Client: The target is uridine kinase from Actinomycetes: MSHPATETPRWRALAPDRLVAELARALATVDGTVRVAFDGPPAARPETLADALVTPLQALGRPTVHLRSNLFWRDASLRLEYGREDVESYLGWLDHGALQREVLAPIVERGEYLPSLRDPETDRSTHAAPVAAAPGTVLLVSGELLLGLGLRFDRVVHLTMSSAARSRHTPPESAWTLPAFDEYDATVHPCELADVVVKLDDPSHPAVRGLA

The starting minibinder is: GYSPDDTPSDRRFKARQRLLIAQMKAVVESEKFRRLWNGELDDPDAASALKRRIKRYLRIADNQAKDADPASANSLGLAHYGRKMRALLAKVEG

Consultant: Every structure and outcome here is a prediction, and none rests on measurement.

Client: What does R16K, in the binder's first helix, do?

Consultant: Computed binding goes down sharply. Arg16 rests against the target's Gly150, but with lysine the binder cannot be placed reliably. Since both residues are positive, charge alone does not explain the loss.

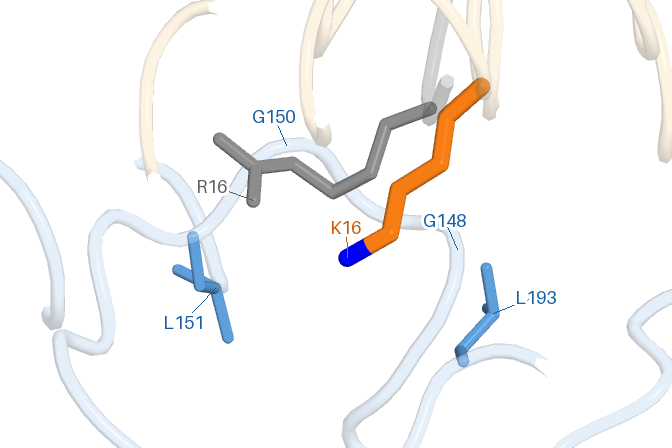
R16K is shown with the old side chain gray, the new one orange, and target residues Gly148, Gly150 and Leu193 blue. In every panel, a dashed line is a polar contact in that particular model; the text goes by what most predictions agree on, which may be fewer bonds.

Client: And R56A, in the third helix?

Consultant: A large predicted loss. Arg56 forms a salt bridge with the target's Glu88 and lies against its Leu91. Alanine has neither the charge nor the reach, which probably explains why no convincing complex emerges.

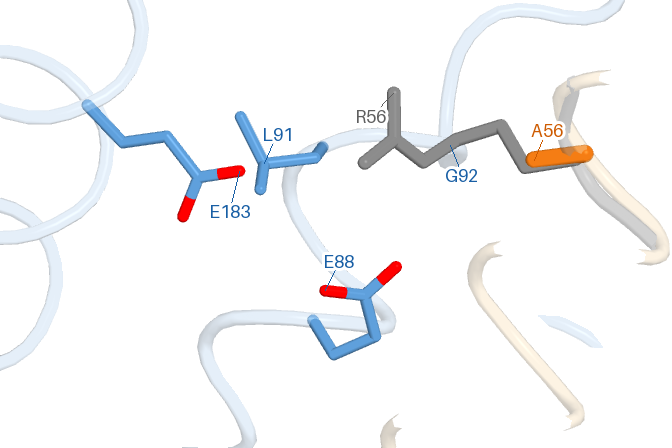
R56A is overlaid on the earlier pose beside target Glu88 and Leu91.

Client: What about R53F+R59M, in the same helix?

Consultant: The pair ranks far lower, with no dependable binding arrangement. Arg53 bridges to the target's Glu88 and Glu183, while Arg59 sits near a like charge, target Arg74. Losing those bridges is a plausible cause, but this step cannot separate the changes.

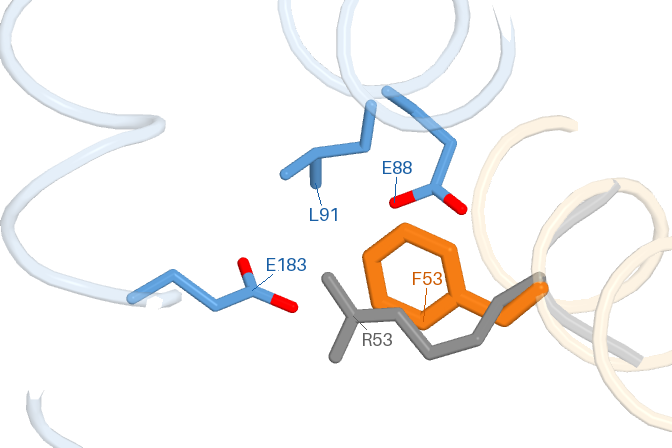
R53F is overlaid on the earlier pose near target Glu88 and Glu183.

Client: How does L19I+D67M fare?

Consultant: It brings a predicted gain and replaces the start as the incumbent. In the first helix, Ile19 keeps leucine's contact with target Val188 and adds Leu193. In the third, Met67 trades aspartate's salt bridge to target Arg152 for packing against Arg152 and Gln100, while the binder's Asp10 takes up a bridge to that arginine. Better packing may be responsible, though neither change can be credited alone.

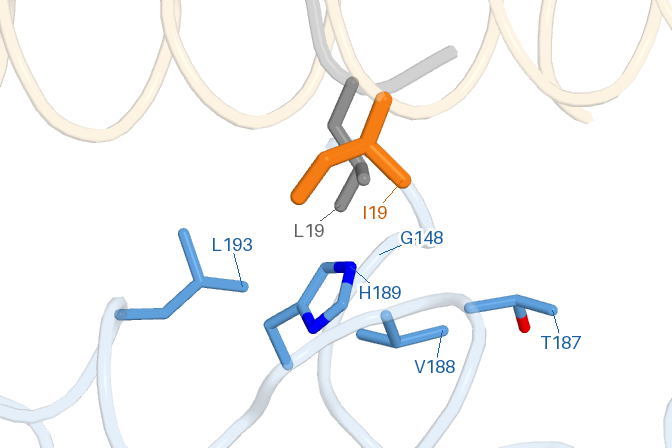
L19I appears with target Val188 and Leu193.

Client: Suppose M67L follows.

Consultant: It is predicted to be harmless but no help, so Met67 stays. Leucine still touches target Gln100 but loses Arg152. Elsewhere, binder Phe13 meets target Gly150 and a backbone hydrogen bond between binder Arg59 and target His96 disappears, so the differences may cancel.

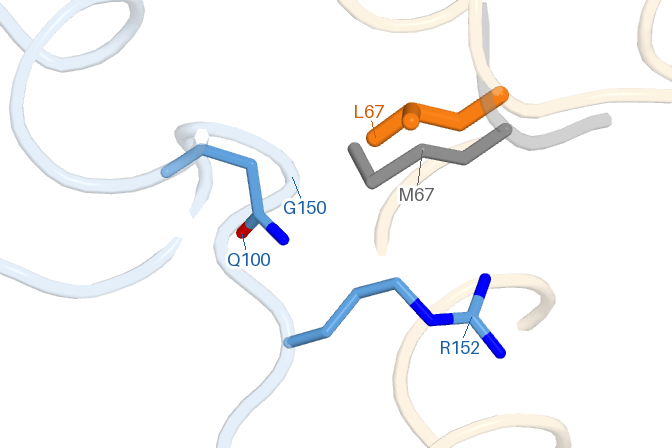
M67L is drawn beside target Gln100 and Arg152.

Client: What happens with R52W, in the third helix?

Consultant: It is predicted to impair binding severely. Arg52 lies against the target's Tyr82 and pairs with its Asp86. Tryptophan is bulky and cannot form that salt bridge, and the binder's placement becomes uncertain.

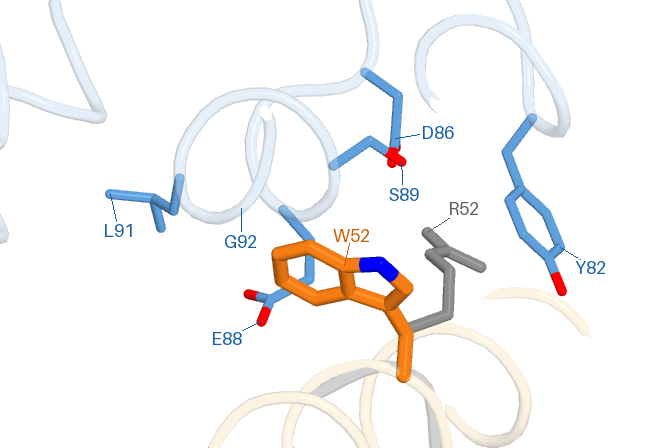
R52W is superimposed on the earlier pose by target Tyr82 and Asp86.

Client: And R52H?

Consultant: That also ranks far below the incumbent, without a trustworthy complex. Histidine is shorter and mostly neutral, so it is probably a poor partner for target Asp86.

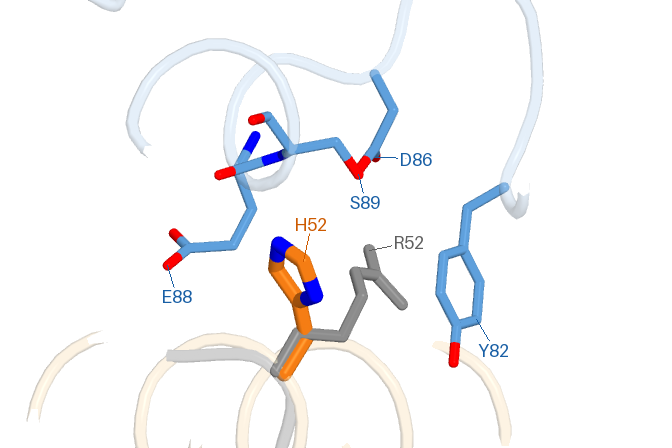
R52H is set into the earlier pose with target Tyr82 and Asp86.

Client: How about R52M?

Consultant: Again a large predicted loss, with no settled placement. Methionine resembles arginine's flexible stem but lacks its charged tip. Together, the three replacements suggest that packing against target Tyr82 is insufficient without the bridge to Asp86.

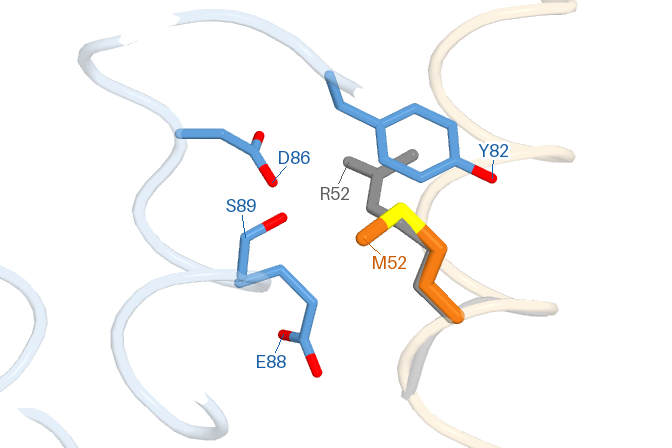
R52M is overlaid on the earlier pose near target Tyr82 and Asp86.

Client: What does Q64M do, further along that helix?

Consultant: Computed binding goes up, and Met64 joins the incumbent. Like glutamine, it sits against target Gly150, where a nonpolar side chain may fit more comfortably. The first helix also gains contacts: Ser9 hydrogen-bonds to target Arg152, Arg12 bonds to the backbone of target Phe153, and Phe13 reaches Gly150. Part of the benefit may therefore be indirect.

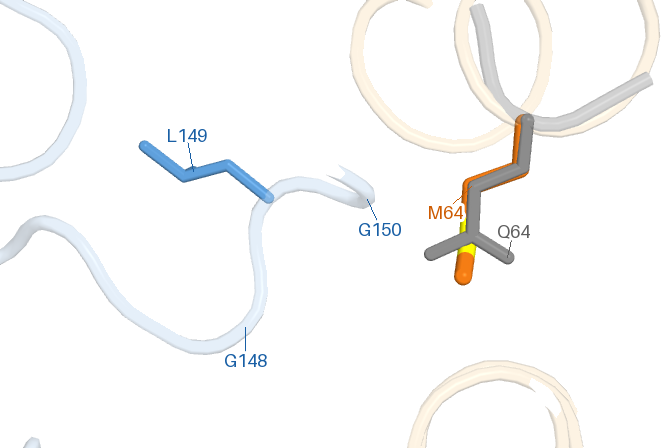
Q64M appears alongside target Gly148, Leu149 and Gly150.

Client: Where does R59Q rank?

Consultant: About level with the incumbent, so it is not kept. Glutamine removes the positive charge near target Arg74, but it loses the backbone hydrogen bond with target His96 and only grazes either residue. Relieving the repulsion seems insufficient by itself.

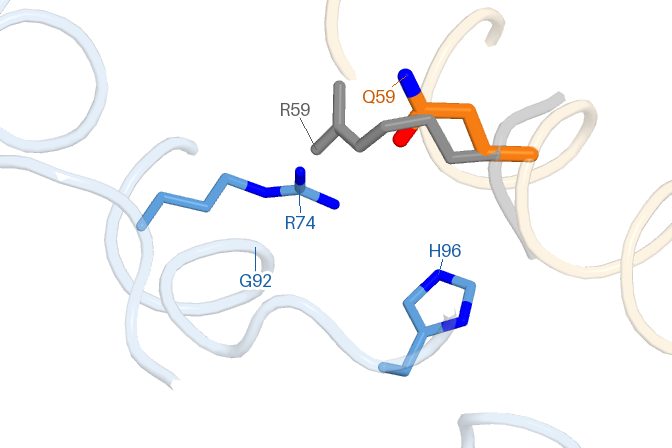
R59Q is shown with target Arg74 and His96.

Client: And S9P+M67K?

Consultant: The pair is predicted to be very harmful, leaving no credible bound arrangement. Ser9, in the first helix, hydrogen-bonds to target Arg152 and the backbone of Phe153, while Met67 lies against target Gln100 and Arg152. Proline removes the hydroxyl and lysine brings a positive charge toward Arg152, so either or both could be responsible.

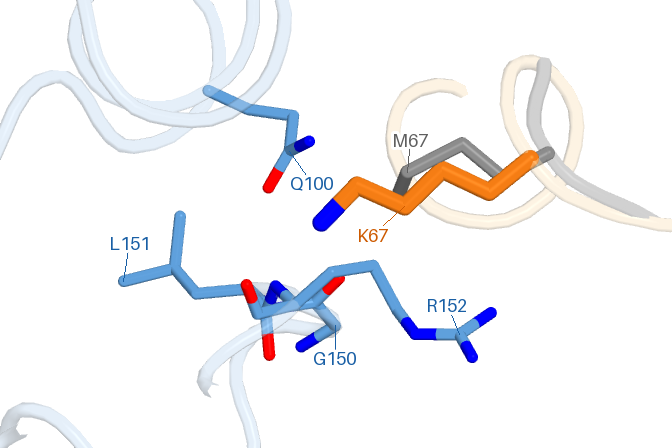
M67K is superimposed on the earlier pose beside target Gln100 and Arg152.

Client: What comes of R59D?

Consultant: It ranks higher and is carried forward. Where arginine faced a like charge, Asp59 forms a salt bridge with target Arg74, and it also hydrogen-bonds to target His96. The contact shifts elsewhere match those with glutamine, which brings no gain, so the new attraction is the likely cause.

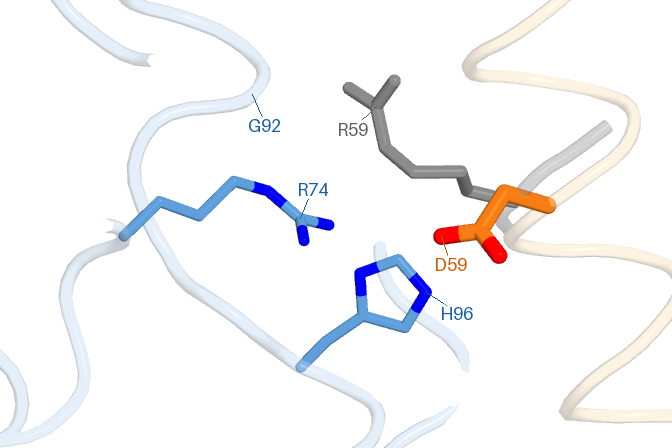
R59D is drawn near target Arg74 and His96.

Client: How does R53N compare?

Consultant: Computed binding drops steeply. Asparagine still touches target Glu88 but loses arginine's salt bridges to Glu88 and Glu183. The first helix suffers too, as Ile19 parts from target His189 and Gln23 from target Thr187. Those bridges may help seat both helices.

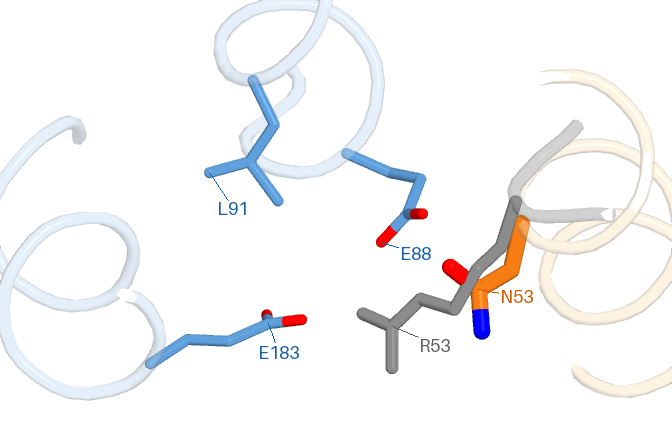
R53N appears beside target Glu88 and Glu183.

Client: What about S9N?

Consultant: A predicted loss, so serine stays. Asparagine keeps the hydrogen bonds to target Arg152 and the Phe153 backbone, and even adds one to Asp154. The contacts do not explain this result.

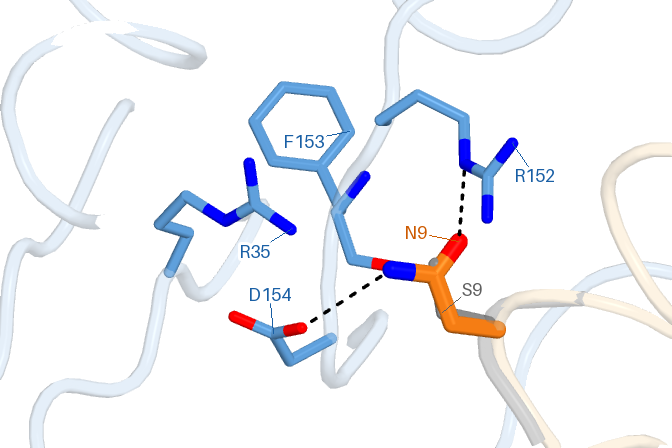
S9N is shown with target Arg152, Phe153 and Asp154.

Client: And R53E?

Consultant: It ranks far lower. Despite a backbone hydrogen bond with target Glu88, glutamate puts a negative charge beside Glu88 and Glu183, both formerly arginine's partners. As with asparagine, the result points to a need for positive charge here.

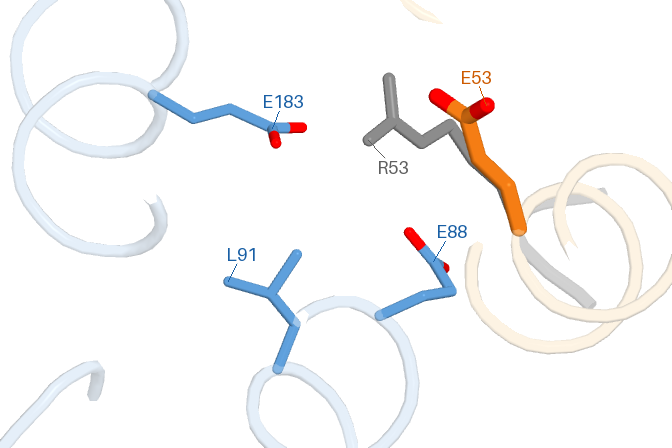
R53E is drawn with target Glu88 and Glu183.

Client: What is the effect of R56K?

Consultant: It is predicted to impair binding greatly. Lysine keeps the contact with target Leu91 but loses the salt bridge to Glu88. Given the alanine result too, this position appears to need arginine's reach and broad hydrogen-bonding tip as well as its charge.

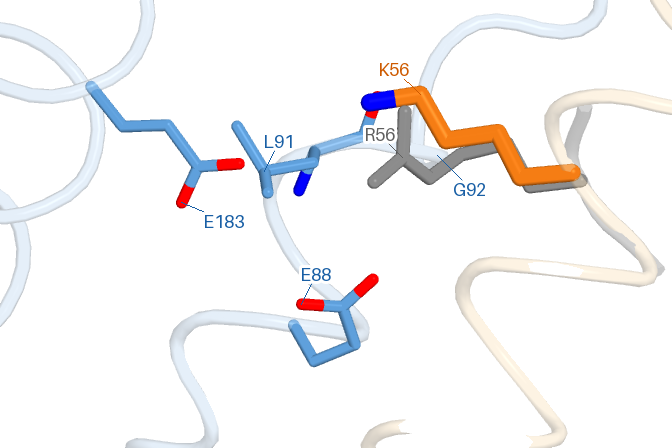
R56K appears near target Glu88 and Leu91.

Client: How does R16E fare?

Consultant: It is predicted to improve binding and becomes the incumbent. By this step, Arg16 lies against target Gly148 and hydrogen-bonds to its backbone. Glu16 keeps both contacts, adds a bond to the backbone of target Gly150 and touches Leu193. Binder Phe13 regains Gly150, though Arg12, Ile19 and Gln23 lose some packing. A carboxylate can accept hydrogen bonds from backbone NH groups, which may suit this loop. Since lysine does much worse than arginine, hydrogen-bond geometry probably matters more here than the sign of the charge.

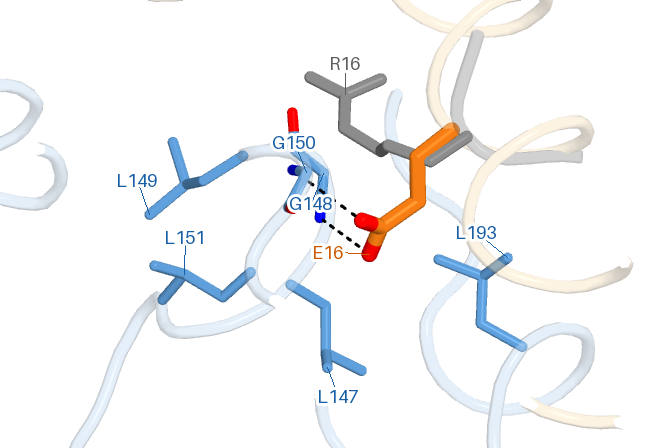
R16E is shown among target Gly148, Gly150 and Leu193.

Client: Which design ranks highest overall?

Consultant: The one carrying R16E+L19I+R59D+Q64M+D67M, which ranks far above the start and has a confidently predicted interface: GYSPDDTPSDRRFKAEQRILIAQMKAVVESEKFRRLWNGELDDPDAASALKRRIKRYLDIADNMAKMADPASANSLGLAHYGRKMRALLAKVEG

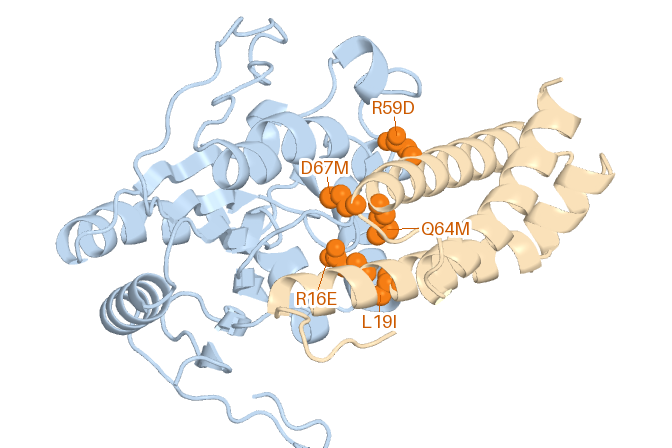
The whole complex shows the target pale blue and the binder pale orange, with side chains that differ from the start as orange spheres.

Client: So what does this target want from a binder?

Consultant: The predictions favor arginines at binder positions 52, 53 and 56, facing the acidic patch of target Asp86, Glu88 and Glu183. Every replacement tried there ranks far lower, even lysine at 56. Nearby, the preferred charge reverses, with aspartate at 59 opposite target Arg74.

They also favor nonpolar packing further along that helix: Ile60 against target His96 and Leu149, methionine at 64 over Gly150, and methionine or leucine at 67 by Gln100. On the first helix, they favor serine at 9 and glutamate at 16, both bonding to the target's loop backbone, with Ile19 against target Val188 and Leu193. Binder Asp10 and Arg12 add modelled salt bridges to target Arg152 and Asp195, although they, like Ile60, are never varied.

Besides replacing the three arginines, the changes to avoid on these predictions are lysine at 16, asparagine at 9, and proline at 9 combined with lysine at 67.